The target was the Xcc1710-like domain-containing protein, with the sequence: MKETYNSLIESVGSGKIQYQGKWYEESLIIGIDKIIYPWKHPGVADLEVSDFESAFEGNTEVILLGTGRKQVFPDTHLVTKILKRGVGIEVMDSKSACRTFNLLVSEYRRPLAMLMLE

The starting binder was a nanobody (VHH), numbered sequentially along its chain: QVQLVESGGGLVQPGGSLRLSCAASGRNLRYFSTNWVRQPPGKGLEWVSGITDVLGTKTYADSVEGRFTIIRDNDKKMVYLQMTSLKTEDTAVYYCAKGAALGGQVALLYEGQGTQVTVSS

Predicted starting complex, target first:
């Protein structure tokens, strides 16, 4: 069993999260074997396929796009392009994305949490 | 190779009920939402209902909310659309589709061949 399945998001606070003993106060991307911090992104409406390259470079099964305090849906054409790369995507507020990440990690799956903290 | 097969369509009187089934075969479509879309005669596609994969969140178009129920059976790898209180305006070809649900819109990647539902006196 791989050691990466023991890494869970430990705390979710106002505008910050704790992961692997560290606090993060800017948007970030967390996978089972990677972290990208800070994650520089446009607003949800301006996301492009290139913003998701970290999901395509590994064995990511599903993107959990946490869009901050509220769920905000990206453009339909963008999502279709992501699905064509063979990666699922679910859009939710960032707290829900953290909880869903932990659930999937506990089930030995390969989520990528893309978390907007603003 | 992904195949989606709808079944359960037919002719029904207004006020009646019908249950559509969607079976998926082929490659694992885990993490894709399952959606029902329909095409009424002479009109474009209209999203009806969807269920997300991870959370199982169910959503419905305003025109069907309270009358239609989407149901997922993970053991049988089936998704159903239970339709009740059917109206003549529900007449359409109904398609099962895999994609992502986007708050009343959907991004669809795979679609079935469709099943006809006709609501007529």
């Amino acid at each position: 069993m791989k050691e990466t399945y023991n890494s869970l998001i430990e705390s979710v606070g106002s505008g910050k999260i704790q992961y692997q003993g560290k606090w993060y106060e800017e948007s970030l991307i967390i996978g089972i074997d990677k972290i990208i911090y800070p994650w520089k992104h446009p607003g949800v409406a301006d996301l492009e396929v290139s913003d998701f390259e970290s999901a395509f470079e590994g064995n990511t099964e599903v993107i959990l796009l946490g869009t901050g305090r509220k769920q905000v849906f990206p453009d339909t054409h963008l999502v279709t392009k992501i699905l064509k790369r063979g990666v699922g995507i679910e859009v939710m507020d960032s707290k829900s994305a953290c909880r869903t990440f932990n659930l999937l990690v506990s089930e030995y799956r390969r989520p990528l949490a893309m978390l907007m903290l603003e | 190779q992904v195949q989606l097969v709808e079944s359960g369509g037919g002719l029904v009187q207004p006020g009646g009920s019908l249950r559509l089934s969607c079976a998926a075969s082929g490659r694992n479509l885990r993490y894709f939402s399952t959606n029902w879309v329909r095409q009424p005669p002479g009109k474009g596609l209209e999203w009806v209902s969807g269920i997300t994969d991870v959370l199982g969140t169910k959503t419905y178009a305003d025109s069907v909310e309270g009358r239609f129920t989407i149901i997922r059976d993970n053991d049988k790898k089936m998704v159903y659309l239970q339709m009740t209180s059917l109206k003549t305006e529900d007449t359409a070809v109904y398609y099962c589709a895999k994609g992502a649900a986007l708050g009343g819109q959907v991004a669809l990647l795979y679609e079935g061949q469709g099943t006809q539902v006709t609501v007529s006196s």

All structures and binding outcomes described here were predicted by computation, and none was measured.

The first variant carried A100W, which replaced a methyl side chain with a large indole. The starting binder could not be placed reliably on the target, so A100 had no assignable contacts. The mutation was predicted to make the binder less potent than the start. The variant could not be placed either, leaving no contacts to explain the decline.

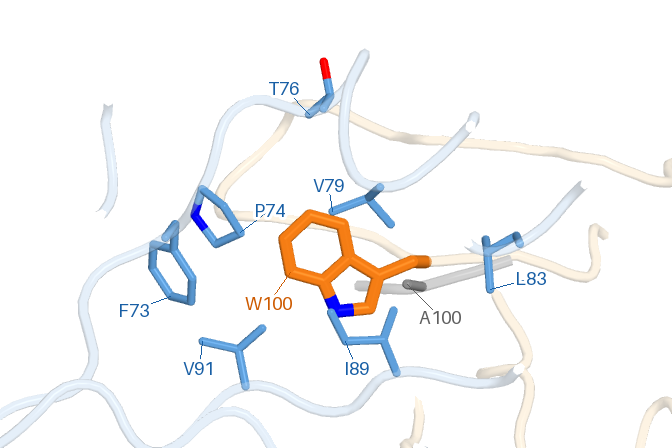
A100W is shown with target F73, V79, L83 and I89, with the old side chain in gray, the new one in orange and target residues in blue. Each close-up shows one of several predicted models, with close polar atoms joined by dashes; the text follows the consensus of the predictions, so the two can differ.

Y31I, also made on the starting binder, exchanged a tyrosine of undetermined contacts for a branched aliphatic residue. Predicted affinity decreased relative to the running best. The binding mode remained unresolved, so the loss could not be traced to either the ring or its hydroxyl.

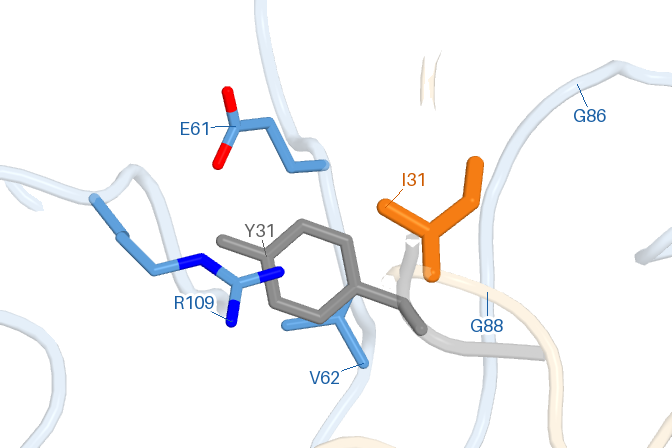
Y31I is shown with target E61, V62 and R109.

L102A shortened a leucine whose partners were likewise unknown. Modelled affinity for the target improved greatly, and this variant became the running best. The binder now adopted a well-defined pose, with A102 resting against target Q71, F73 and V91. This patch probably had room for a methyl group, whereas the longer leucine may have kept the loop from seating.

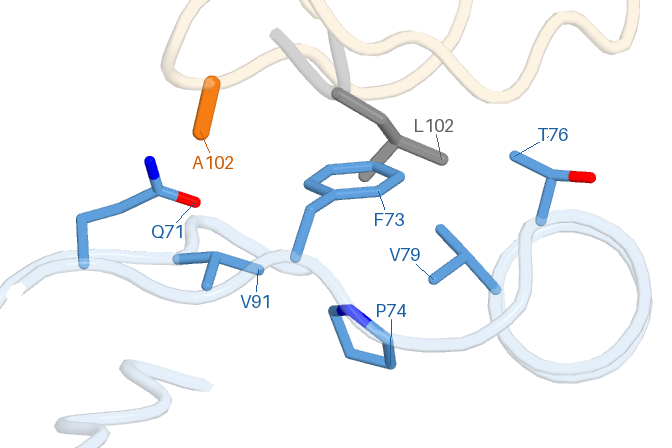
L102A is shown with target Q71, F73 and V91.

On the L102A background, A101Y enlarged an alanine that only grazed target F73. The variant was predicted to bind much more loosely. Y101 made the same marginal contact, which suggested that the binder had to accommodate a large ring without gaining any aromatic stacking in return.

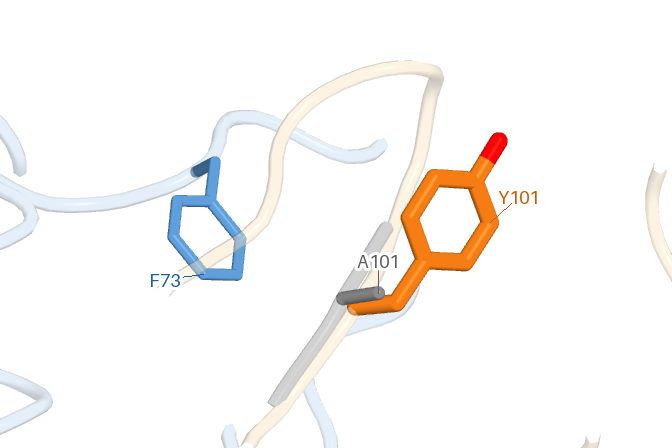
A101Y is shown with target F73.

V54I added one carbon to a valine that lay against target E90, T100 and L104 and formed a backbone hydrogen bond to E90. The result was improved predicted binding, and V54I joined L102A in the running best. I54 preserved all of those interactions and also reached target V62. The longer side chain probably filled this largely hydrophobic site more completely while retaining the β-branched shape of valine.

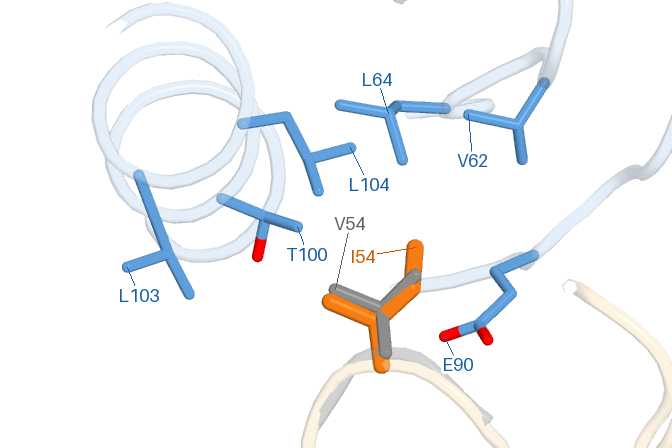
V54I is shown with target V62, E90, T100 and L104.

L108I moved the branch point of a leucine that was in slight contact with target T80. It was predicted to render the binder less potent than the running best. I108 still only brushed T80, but binder A102 lost its packing against target V91. The cost may therefore have been indirect, arising from a shift in the loop that carries both binder residues.

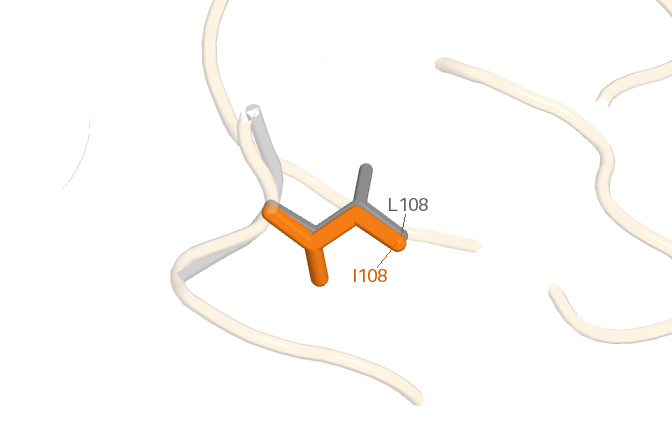
L108I is shown, with no target residue near enough to be drawn.

R30Q/G103P altered two loops. Binder R30 had rested against target R109, bringing two positive charges together, and binder G103 had lightly touched target Q71. Computed affinity fell far below that of the running best, and no reliable pose was obtained. Removing the charge repulsion might have been expected to help, while proline could have restricted a backbone that needed the flexibility of glycine, but the two effects could not be separated.

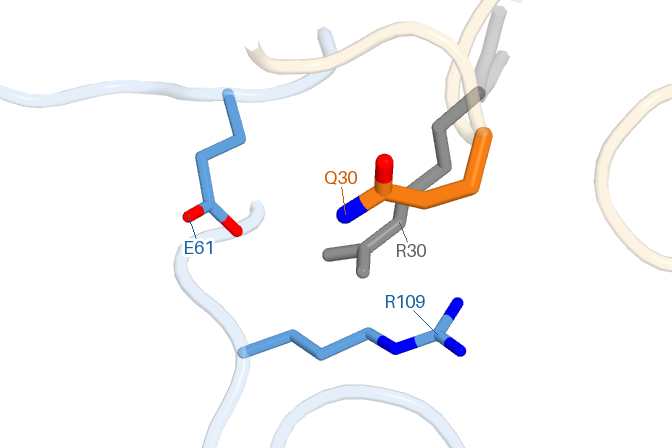
R30Q is shown with target E61 and R109.

D53A removed a carboxylate that sat near the like charge of target E90, at a residue that also formed a backbone hydrogen bond to E90. Predicted affinity worsened sharply. A53 made only faint contact with target E90 and R109, and the backbone hydrogen bonds from binder positions 53 and 54 both disappeared. Binder Y31 also left target V62, while binder F32 gained contacts with target G86, V87 and G88. The aspartate probably held the loop in its hydrogen-bonding conformation, a role that outweighed any repulsion.

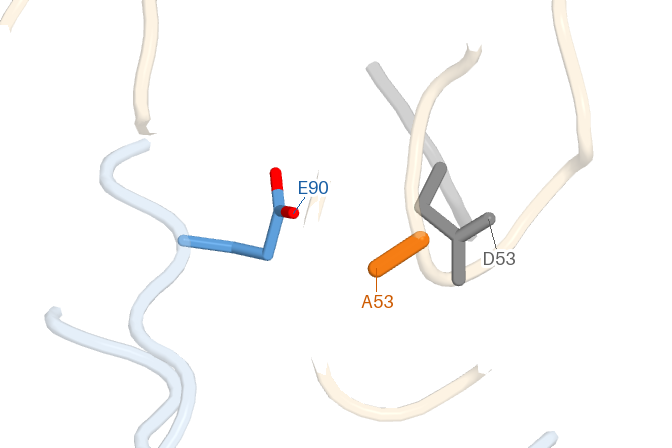
D53A is shown with target E90.

A100Y/A107L enlarged two alanines. A100 had skimmed target F73, V79, L83 and I89, and A107 had been seated against target F73, T76 and V79. The variant was expected to bind far more loosely than the running best. It had no dependable placement on the target, consistent with crowding of a close-fitting hydrophobic surface, although either mutation could have been responsible.

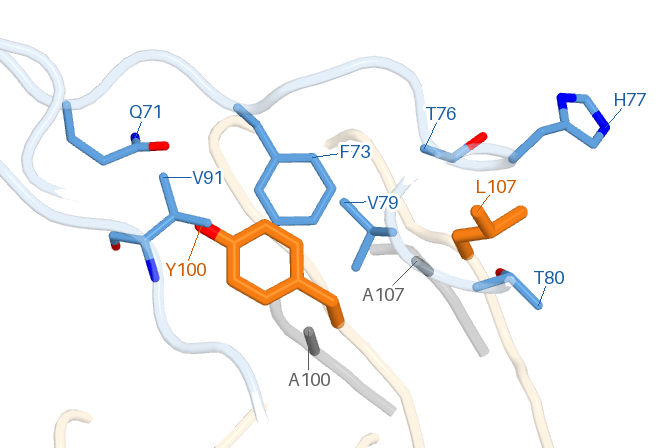
A100Y/A107L is shown overlaid on the earlier design's pose, with target F73, T76, V79 and T80.

A102V added two methyl groups to the alanine lodged against target Q71, F73 and V91. Much poorer binding was predicted. V102 retained only the contact with F73, and binder A107 lost its own packing against that ring. Since both valine and leucine fared far worse than alanine here, the site appeared to impose a tight limit on side-chain size.

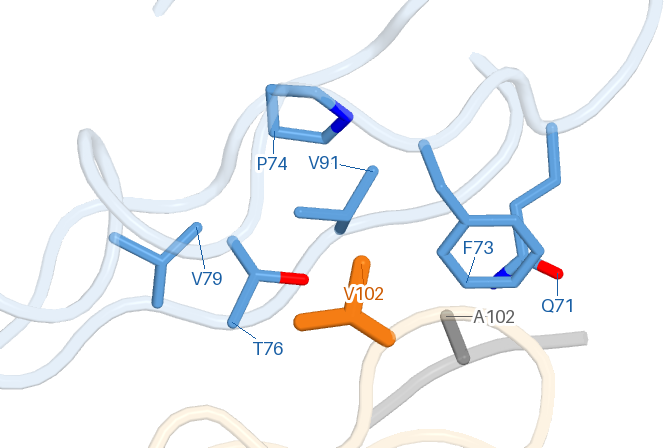
A102V is shown with target Q71, F73 and V91.

Y31E/G103N replaced a tyrosine that lay across target E61 and V62 and hydrogen-bonded to E61, together with the glycine near target Q71. The pair was predicted to make the binder far less potent. No trustworthy pose emerged. Glutamate would have traded aromatic packing for a negative charge beside target E61, and asparagine may have disturbed the loop at binder position 103, but neither mutation was tested alone.

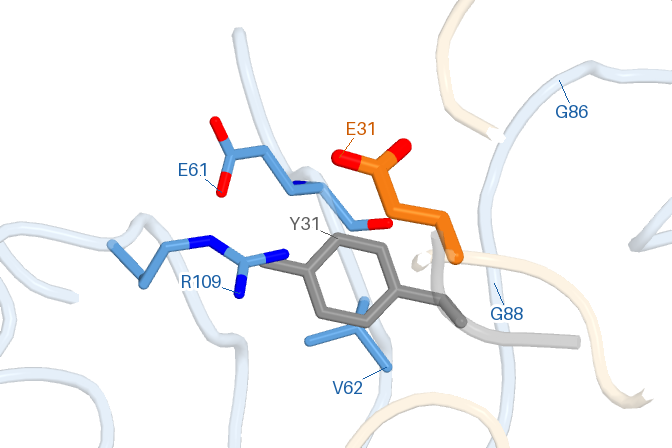
Y31E is shown with target E61, V62 and R109.

F32R/A101I changed a phenylalanine that leaned on target L83 and the alanine at the edge of target F73. Predicted affinity increased relative to the running best, and both mutations were carried forward with V54I and L102A. R32 kept the packing against target L83 and added a hydrogen bond to its backbone. I101 remained in only light contact with target F73, and binder Y31 lost its hydrogen bond to target E61. Arginine plausibly suited this site because its aliphatic stem can pack on leucine while its tip donates to a backbone carbonyl. The gain nevertheless belonged to the pair, as no variant isolated either mutation.

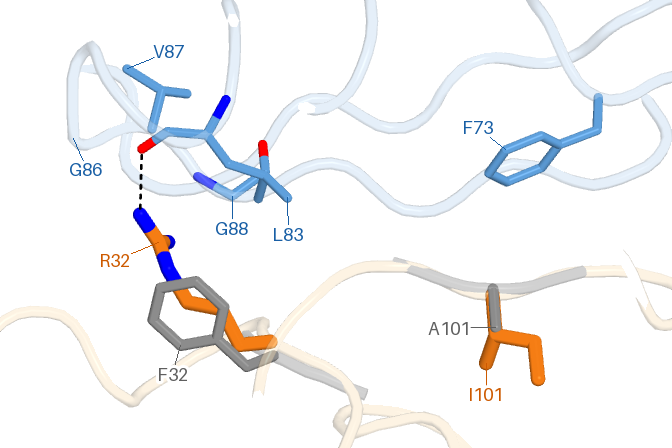
F32R/A101I is shown with target F73, L83, G86, V87 and G88.

G99R introduced a long, charged side chain at a glycine that just reached target L83. Modelled affinity worsened markedly, and the binder no longer had a well-defined position. There was probably too little room for arginine, and its charge would have been poorly matched to the nonpolar surface nearby.

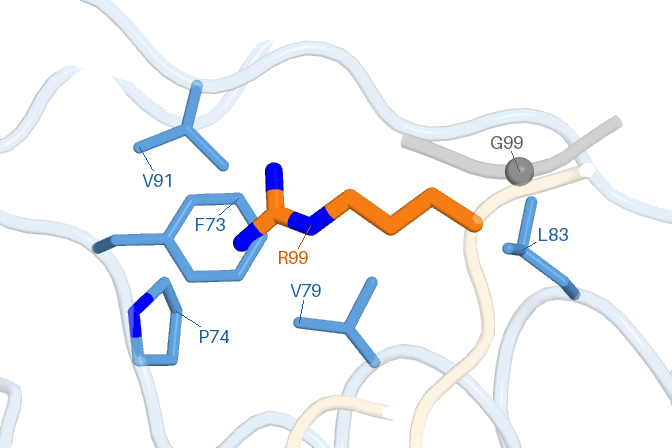
G99R is shown overlaid on the earlier design's pose, with target F73, V79, L83 and V91.

L109V shortened a leucine that rested on target L83 and K84. The variant was predicted to bind about as tightly as the running best, which was retained. V109 kept both contacts and added one with target T80. This face of the target helix appeared to accept either aliphatic side chain, and the extra contact brought no evident benefit.

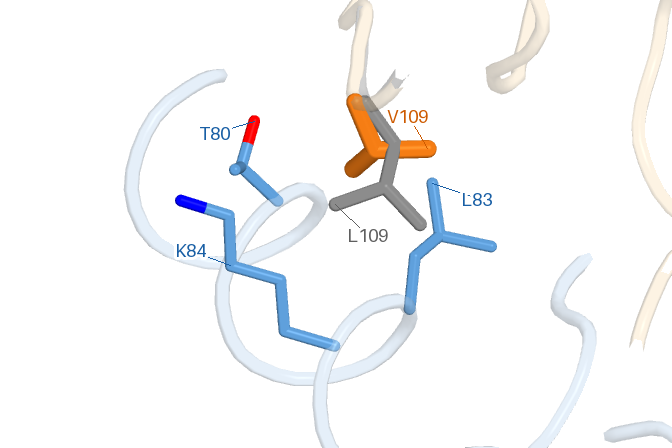
L109V is shown with target T80, L83 and K84.

L108I/L109A changed both adjacent leucines, the first grazing target T80 and the second lying on target L83 and K84. Predicted binding was essentially unaffected, and the running best stayed as it was. I108 formed a backbone hydrogen bond to target T80, and A109 still packed against target L83 and K84. L108I alone had been unfavorable on an earlier background, so the smaller neighbor may have let the loop accommodate it, although the intervening F32R/A101I could also have mattered.

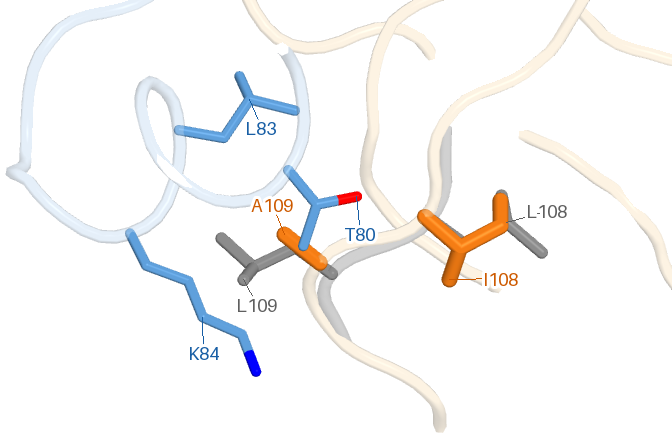
L108I/L109A is shown with target T80, L83 and K84.

A107D placed a carboxylate where alanine had sat against target F73, T76 and V79. It was predicted to leave the binder much less potent. D107 packed against target T76 and T80 and hydrogen-bonded to H77 and T80, but no longer engaged F73 or V79. Elsewhere, binder L55 and A100 gained packing on target M92 and V79, respectively, whereas binder I54 lost target L104 and binder A102 lost target Q71 and V91. The aspartate probably drew the loop toward polar partners, and the new hydrogen bonds did not compensate for the disrupted packing.

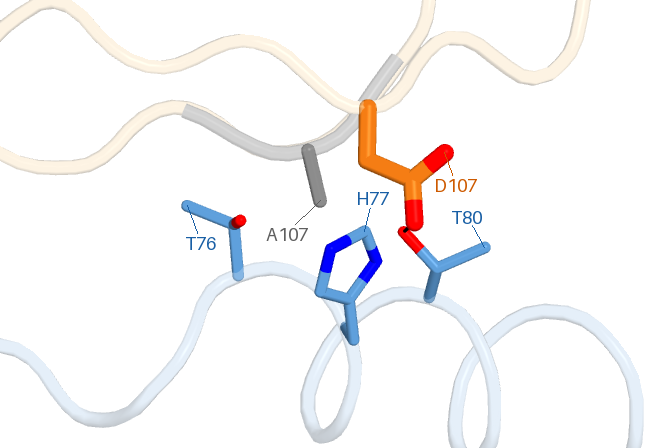
A107D is shown with target T76, H77 and T80, with the old binder overlaid on the new pose.

I101R put a positive charge at the isoleucine that lightly touched target F73. Computed affinity decreased steeply relative to the running best, and the variant could not be placed with confidence. Together with A101Y, this suggested that binder position 101 accommodated compact aliphatic residues more readily than long or aromatic ones with polar ends. Its sparse target contacts did not reveal why.

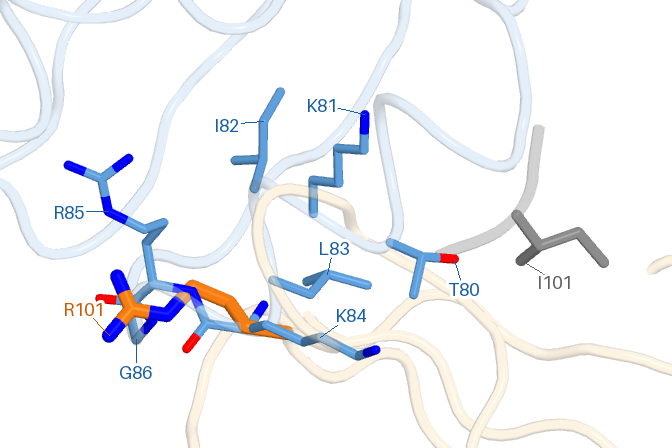
I101R is shown overlaid on the earlier design's pose, with target residues T80 through G86.

A107I substituted a larger nonpolar residue for the alanine facing target F73, T76 and V79. Predicted affinity worsened substantially, and no reliable binding mode remained. Isoleucine, aspartate and, in a double mutant, leucine had now all fared badly at this position. Hydrophobicity alone therefore seemed insufficient, and small size was the likelier requirement.

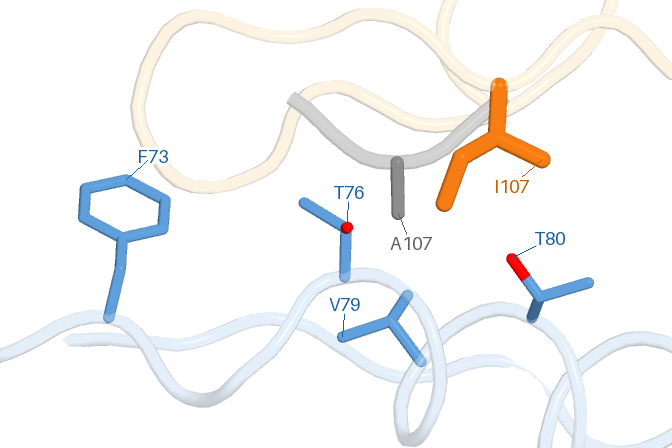
A107I is shown with target F73, T76, V79 and T80.

L55V/G103F altered two peripheral residues, with L55 having brushed target E90 and T100 and G103 having brushed target Q71. The variant was predicted to bind far more loosely. V55 gained a backbone hydrogen bond to target E90 and packing against target M92, but F103 found no consistent partner. Binder Y31 lost a hydrogen bond to target R109, and binder A102 lost its packing on target Q71. Every variant that replaced G103 had fared poorly, consistent with a need for glycine in this loop, but each had also carried a second mutation.

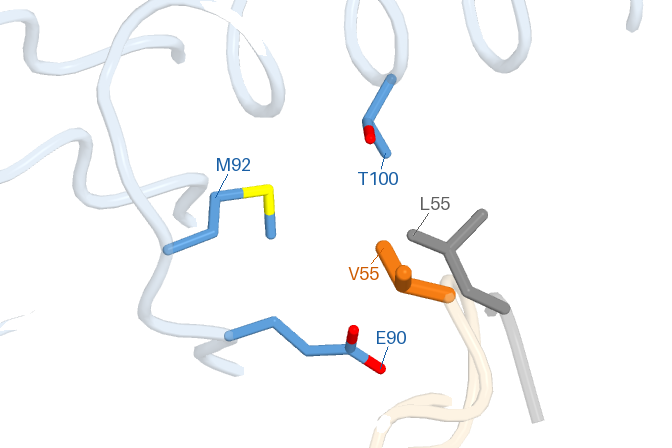
L55V is shown with target E90, M92 and T100.

The best design overall carried F32R/V54I/A101I/L102A. It had a confidently modelled interface and was predicted to bind far better than the start. Its sequence was: QVQLVESGGGLVQPGGSLRLSCAASGRNLRYRSTNWVRQPPGKGLEWVSGITDILGTKTYADSVEGRFTIIRDNDKKMVYLQMTSLKTEDTAVYYCAKGAIAGGQVALLYEGQGTQVTVSS

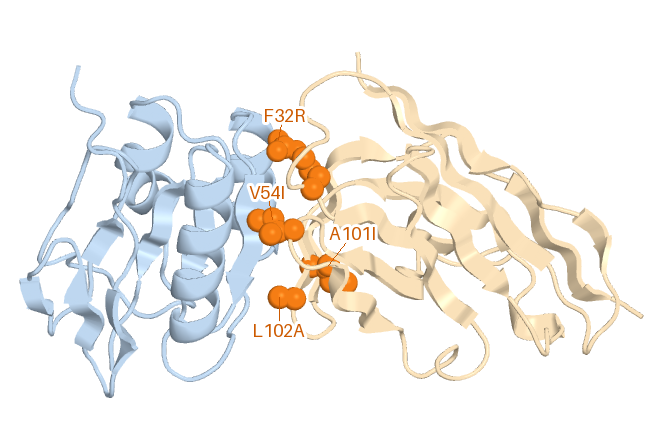
The whole final complex is shown with the target in pale blue, the binder in pale orange and the side chains that differ from the start as orange spheres.

Taken together, the predictions favored small side chains against the surface around target F73. Binder A102 fitted against target Q71, F73 and V91, binder A107 fitted against target F73, T76 and V79, and binder Q105 added packing on the same ring. At a second site, the predictions favored binder D53 and I54, which both formed backbone hydrogen bonds to target E90, with the isoleucine also packing against target T100 and L104. The interface further drew on an aromatic residue at binder position 31, where tyrosine covered target E61 and V62 and hydrogen-bonded to target R109, and on binder R32, favored together with I101, which both packed against and hydrogen-bonded to target L83. Binder position 109 was more permissive, with leucine, valine or, alongside L108I, alanine lying on target L83 and K84.

The predictions argued against anything larger than alanine at binder positions 102 and 107, large aromatic residues at 100 and 101, and arginine at 99 or 101. They also favored keeping binder D53 despite its proximity to a like charge and, less certainly, keeping binder G103. New hydrogen bonds were not enough to improve predicted binding when they came at the expense of the close packing around binder A102.